Biochemist: The target is a methyltransferase family protein from Orenia, possibly just one domain of it: MNNRDLCEDKRSISGSFSWHTDAYTCKKYEADRVLLYDSLLKRLHSLNFNSILDVGCGKGSLLARINKFDQSITLAGLDSSADKIRVAKRRLGEKSDLIICDSEILPWDEGSFDLVVCSEAFQRYTHPERVLSEMKRVIKPNGYLIVGDYWKITPLRQINNLFRAILNNSLKIYSKTEISDLLEQYSFKLTEWELIDNSIYILVAQKGVSIN

The starting minibinder is: SREEEAMRELDRLLDAYEGSSDAEIERALRELFRAMRRVGFTPEQIRRLARALRRAFPSQAGVIEVLAR

Predicted complex (target, then binder):
Amino acid sequence: MNNRDLCEDKRSISGSFSWHTDAYTCKKYEADRVLLYDSLLKRLHSLNFNSILDVGCGKGSLLARINKFDQSITLAGLDSSADKIRVAKRRLGEKSDLIICDSEILPWDEGSFDLVVCSEAFQRYTHPERVLSEMKRVIKPNGYLIVGDYWKITPLRQINNLFRAILNNSLKIYSKTEISDLLEQYSFKLTEWELIDNSIYILVAQKGVSIN
Amino acid sequence: SREEEAMRELDRLLDAYEGSSDAEIERALRELFRAMRRVGFTPEQIRRLARALRRAFPSQAGVIEVLAR
């Protein structure tokens, strides 16, 4: 993954998040994003799955790396940006199911995927509960949810969250406890949490088998 | 927009934590407090943020106290 693609993806992810354009901030963000993708792929390598949905897939960078790893995996992706999906379709070709849609409605049937990954997107949802409800619906029993996103240490995380809440900005950096509690409400059990370089986190959660 | 500029100033300050001189941090703090007032933060909101900022930037606590007044 080249630095230009990483920087472009950062600038394309808009809304309530304000990204700096100065060279120092862009270089740090690019390094953190490489670390995030490598860490996600490490977990994906350790799990058995035949199908994956990338919620907020952007230009398809993560899906393309999964495809290189194992071409037998069924790939699906969703992003609200038509421009990003157009790039993703060129990158991944016709074998991938790529949809332009809001993450609050996942246009796949119940139990369609072994695994859902959400990278660089979860902290920006206005209604994370609605997105989680849909992720629960499309993930097979005993399937997995993987989330990877940026982190800030205490007290910078709390400053970020307070300032953005005052401006009614949807971006929020959840604590481990907050996200674990939220996941449990949607029948996900947190099985792994890792904070990497104090700048990114990865979590793995497993969907329970019970419930109608 | 003014909100986007204010968010940029916050992000600049939070990213400056380990890499900037005291003078650079002080200038960033002054710009952040001006942005908060331009956007319309109440004195109470500014005071809450100032308490958190003093924990993050203890060498600047006096400056932050003055800026929050």

Structural biologist: All structures here are models, and the effects on binding are predicted from them rather than measured.

Biochemist: True or false: with L49→I, the binder no longer binds the target as well as the starting sequence.

Structural biologist: True, it is predicted to bind less well. L49, on the binder's third helix, lies against the target's L162 and F163, and with isoleucine no reliable complex emerges. Isoleucine is equally greasy but branches nearer the backbone, so shape probably matters here.

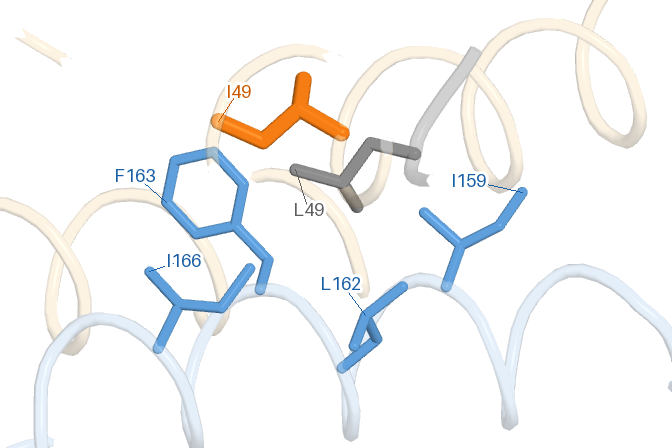
L49→I overlaid on the earlier pose near target I159, L162, F163 and I166, with the old side chain gray, the new one orange and target residues blue. Here and below, any dashes link polar atoms that lie close in one sampled model; the text goes by what most predictions agree on, which may be fewer bonds.

Biochemist: I'm curious whether R69→Q leaves the target bound more firmly.

Structural biologist: Yes, far more firmly in the prediction, so this becomes the parent sequence. Neither residue at this last position of the binder keeps steady contact with the target. Elsewhere, binder Y17 picks up target I153, but the contacts don't really explain so large a gain.

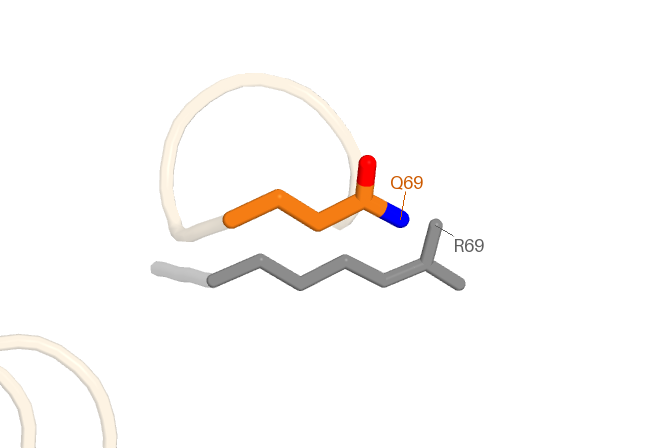
R69→Q, with no target residue near enough to draw.

Biochemist: Are L14→Y, Q45→A, L49→V and A56→L likely to make the binder stickier?

Structural biologist: No, it is predicted to be far less sticky, with no dependable pose. In the parent sequence, L14 meets target L156 and N160, Q45 meets I166, L49 covers I159, L162 and F163, and A56 touches P155. Valine at 49 repeats isoleucine's early branching, though any of these edits could be responsible.

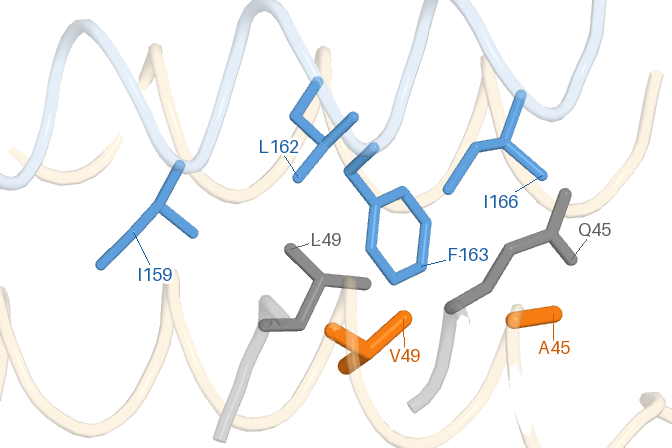
L49→V and Q45→A placed on the parent's pose beside target I159, L162, F163 and I166.

Biochemist: Is binding gained or reduced with M7→L, A16→G, V39→A and R55→E?

Structural biologist: Gained, the models say, and this round gives the new parent sequence. On the first helix, M7 reached target R164 and N169; leucine keeps those and adds F163 and L167, plausibly a snugger hydrophobic fit. G16 now grazes target Y24, A39 only brushes the L167 that valine rested on, and E55 touches P155 as arginine did.

Elsewhere, binder E3 gains target L167 and binder F57 gains L156, while binder L14 loses L156 and Y17 loses I153. No edit can take the credit alone.

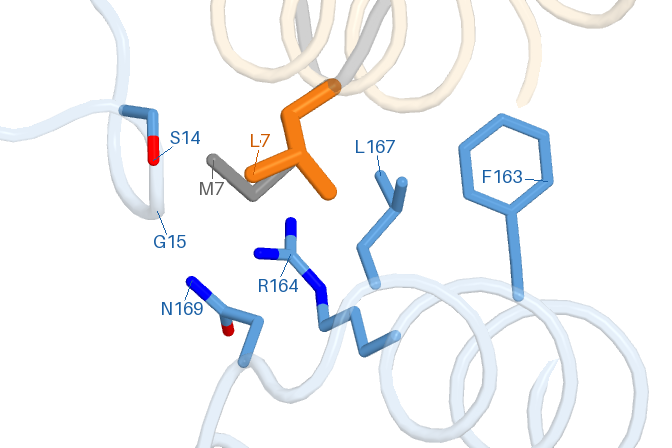
M7→L, with the old binder laid onto the new pose, near target F163, R164, L167 and N169.

Biochemist: Would ordering L7→V, D15→Q, L53→Y and F57→D give me a better binder than I have now?

Structural biologist: No, a far worse one by prediction, and it has no trustworthy placement. The edits shorten L7, remove the charge behind D15's salt bridge to target K152, enlarge L53 beside target I159, and put an acid where F57 met target L156. Each is a plausible cost.

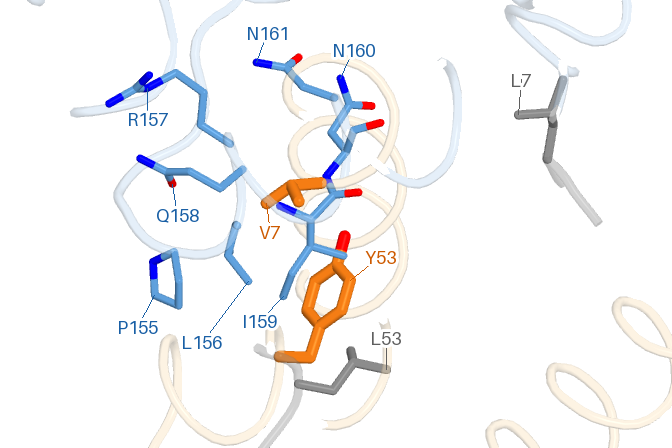
L7→V and L53→Y superimposed on the parent's pose, with target residues P155 through N161.

Biochemist: True or false: with A6→F, L7→I, L10→W and D15→E, the binder holds the target less well than the parent sequence.

Structural biologist: True, far less well in the models, which find no convincing complex. The binder's A6, L7 and L10 all touch target F163, so two new aromatic side chains may crowd it. Glutamate keeps D15's charge, but without a pose I can't tell whether the bridge to target K152 survives.

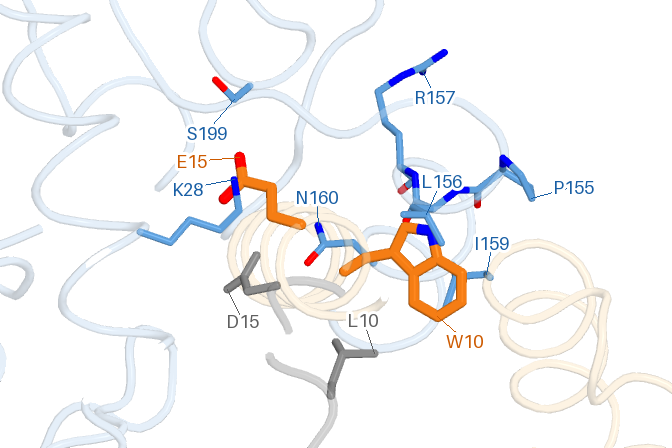
L10→W and D15→E set on the parent's pose near target K28, L156, I159 and N160.

Biochemist: I'd appreciate your insight on whether L7→F, L10→Y, L32→I and A56→L leave the target held more firmly.

Structural biologist: No, the predicted hold is far weaker, and the binder's position is uncertain. L7, L10 and the second helix's L32 all border target F163, while A56 meets P155. Reshaping those leucines together may spoil the hollow that receives the target's ring, though the effects can't be separated.

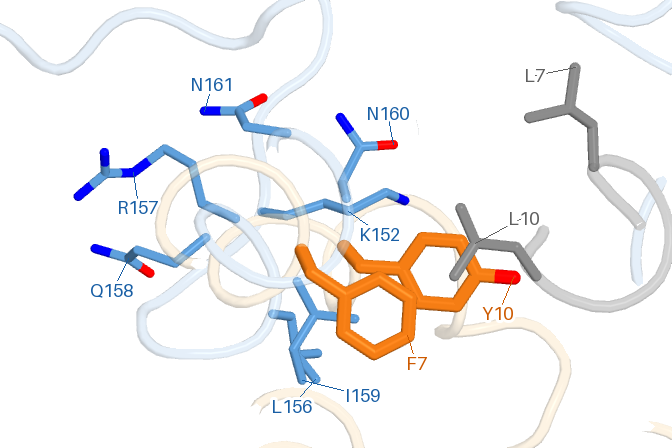
L10→Y and L7→F mapped onto the parent's pose, with target K152 and L156 through N161.

Biochemist: Is A6→F by itself likely to make the binder stickier?

Structural biologist: No, likely far less sticky, according to the models. Phenylalanine keeps alanine's contact with target F163 and adds L167. Along the third helix, binder L49 gains target I166, L53 gains F163 and A56 gains I159. But binder L7 and L32 both lose F163, and L7 also loses N169. I infer that bulk at position 6 disrupts a fit that the extra contacts cannot replace.

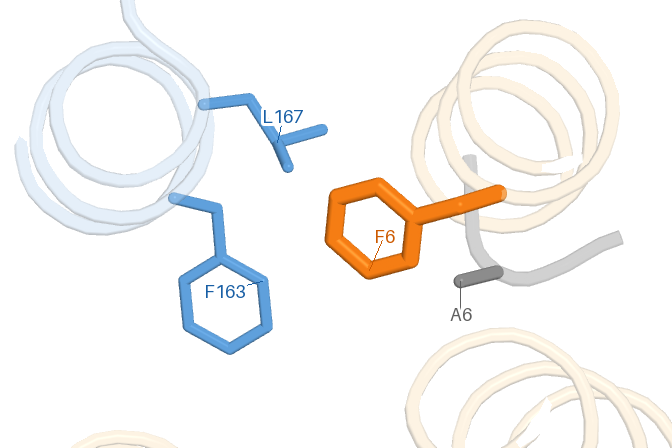
A6→F beside target F163 and L167.

Biochemist: Is binding gained or reduced with D11→E, E18→Q, L49→Y and A56→L?

Structural biologist: Predicted binding is greatly reduced, with no credible docked arrangement. In the parent sequence, D11 forms a salt bridge with target R164, E18's backbone hydrogen-bonds to target Y24, and A56 touches P155. Tyrosine at 49 brings bulk and a hydroxyl toward the target's greasy I159, L162 and F163. That may hurt, but this round doesn't isolate it.

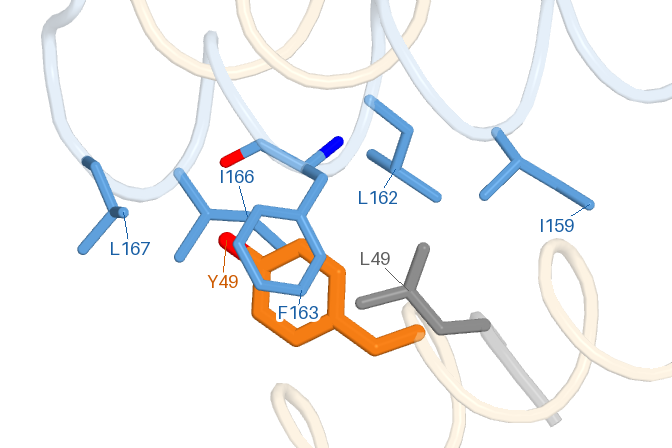
L49→Y laid over the parent's pose among target I159, L162, F163, I166 and L167.

Biochemist: Would ordering L7→W, L10→E, L32→F and F41→Y get me a better binder?

Structural biologist: No, expect a far worse one; the models can't place it reliably. All the original residues touch target F163, and F41, in a binder loop, also covers I166 and L167. Burying a charge at 10 would be costly, and the larger neighbours may not fit.

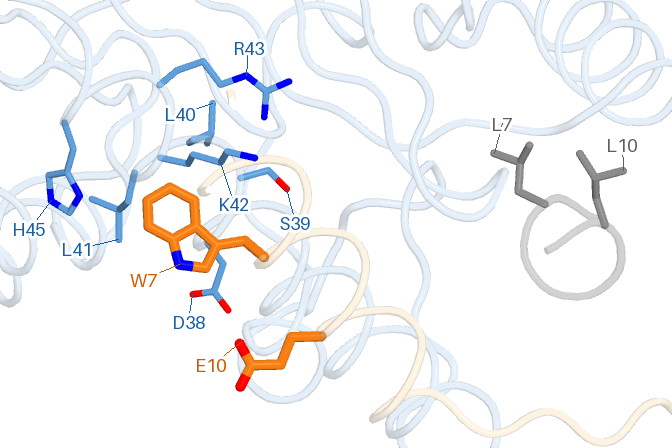
L7→W and L10→E overlaid on the parent's pose, with target D38 through R43 and H45.

Biochemist: True or false: with E4→R, A6→V, L14→I and L53→V, the binder no longer matches the parent sequence's grip.

Structural biologist: True, the predicted grip is weaker, and the pose shifts. Position 4 stays clear of the target. V6 adds target L167, I14 adds L156 to its K152 and N160 contacts, and V53 trades I159 for F163. Binder L49 gains target I166, but Q45 loses it, and L7 and F41 lose F163. L7 also lost that ring with A6→F, so enlarging position 6 is a suspect.

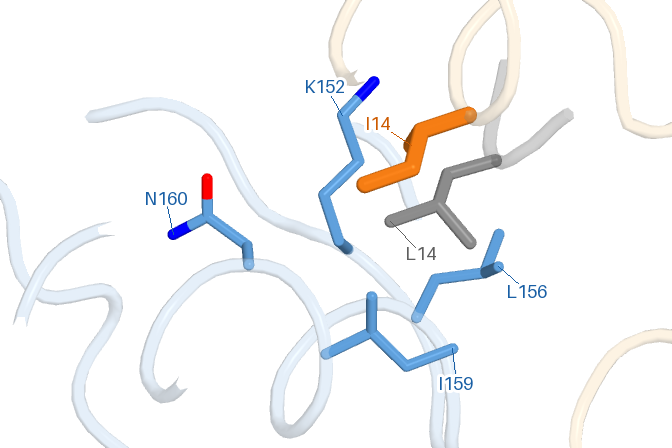
L14→I next to target K152, L156, I159 and N160.

Biochemist: I'm curious whether L14→I, R48→E, L49→F and E55→L bind the target more firmly.

Structural biologist: No, less firmly by prediction. I14 keeps target K152 but exchanges N160 for L156, E48 still meets L162, and L55 scarcely reaches P155. F49 retains leucine's partners and adds target I166, so a ring can be accommodated there. The contacts don't single out a cause for the loss.

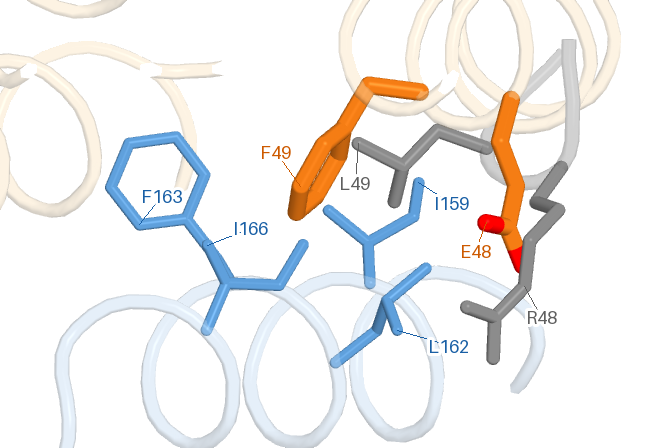
L49→F and R48→E against target I159, L162, F163 and I166.

Biochemist: Are E4→K, L7→Q, L14→Y and Q45→N likely to make it stickier?

Structural biologist: No, it is modelled as far less sticky. K4 has no steady partner, N45 keeps target I166, and binder L49 gains it. Q7 hydrogen-bonds to target R164 but gives up L167 and N169, while Y14 touches K152 and L156 and hydrogen-bonds to the backbone of N160. Meanwhile, the salt bridges from binder D11 and D15 disappear, and A6 loses F163. The new hydrogen bonds seem poor compensation.

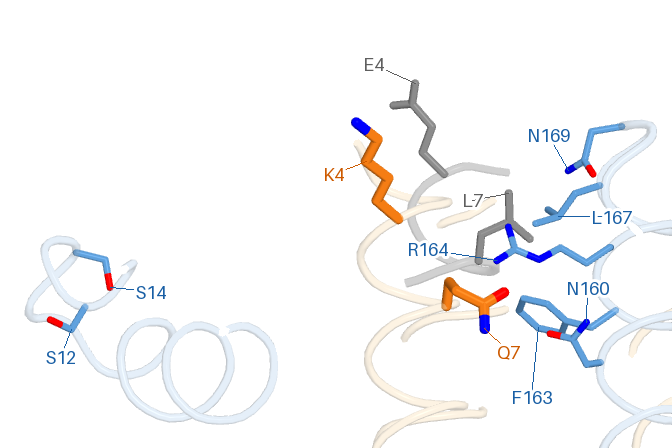
L7→Q and E4→K near target N160, F163, R164, L167 and N169.

Biochemist: Is binding gained or reduced with E3→K, L7→P, L10→E and D15→L?

Structural biologist: Sharply reduced in the prediction, with no well-defined complex. E3, which touched target L167, reverses charge, L10's place against F163 goes to an acid, and leucine cannot replace D15's salt bridge to K152. Proline at 7 may also distort the binder's first helix.

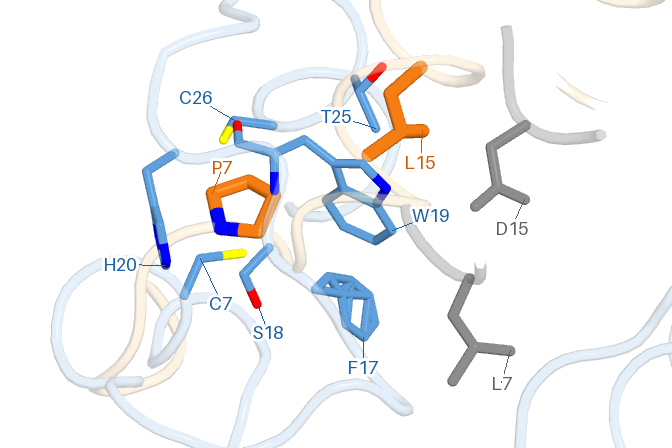
L7→P and D15→L superimposed on the parent's pose near target F17, W19, H20 and T25.

Biochemist: Would ordering E18→R give me a better binder?

Structural biologist: No, a roughly equivalent one by prediction, so the parent sequence stays. This binder loop residue hydrogen-bonds to target Y24 through its backbone both before and after, which probably explains why reversing its charge matters so little.

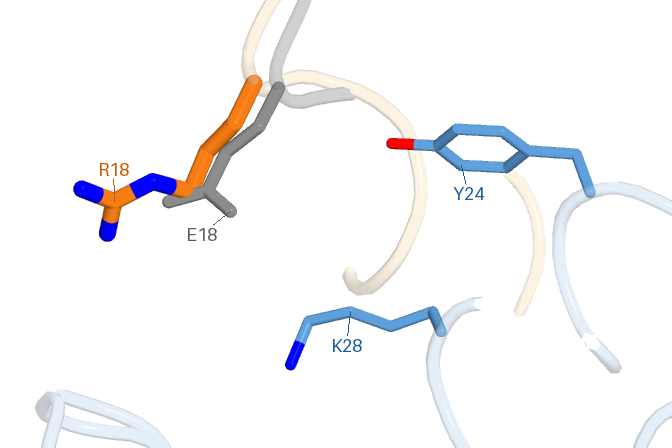
E18→R beside target Y24 and K28.

Biochemist: Which design comes out best?

Structural biologist: The one carrying R69→Q, M7→L, A16→G, V39→A and R55→E. It has a confidently modelled interface and is predicted to bind far better than the start: SREEEALRELDRLLDGYEGSSDAEIERALRELFRAMRRAGFTPEQIRRLARALREAFPSQAGVIEVLAQ

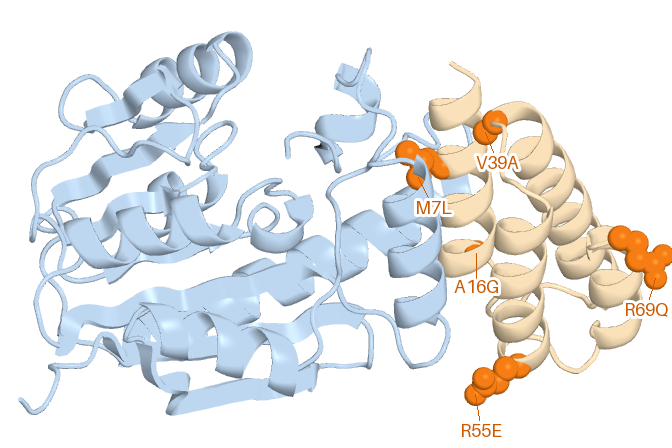
The final complex, with the target pale blue, the binder pale orange and side chains that differ from the start as orange spheres.

Biochemist: What does this target want from a binder?

Structural biologist: The predictions favor a close hydrophobic fit around target F163 and its helical neighbours I159, L162, I166 and L167. The binder supplies that with a small alanine at 6, leucines at 7, 10, 32, 49 and 53, M36 and F41. Alongside, D11 and D15 pair with target R164 and K152, and Y17 and F57 cover target L156. Position 18 tolerates a charge reversal, and glutamine is favored over arginine at 69 for unclear reasons.

The clearest things to avoid are phenylalanine at 6 and isoleucine at 49, each unfavorable alone. Bulky or polar replacements for the leucines around F163, and changes to either aspartate, also fare poorly, though only in combinations. Above all, the models favor keeping the fit around F163 over simply adding contacts.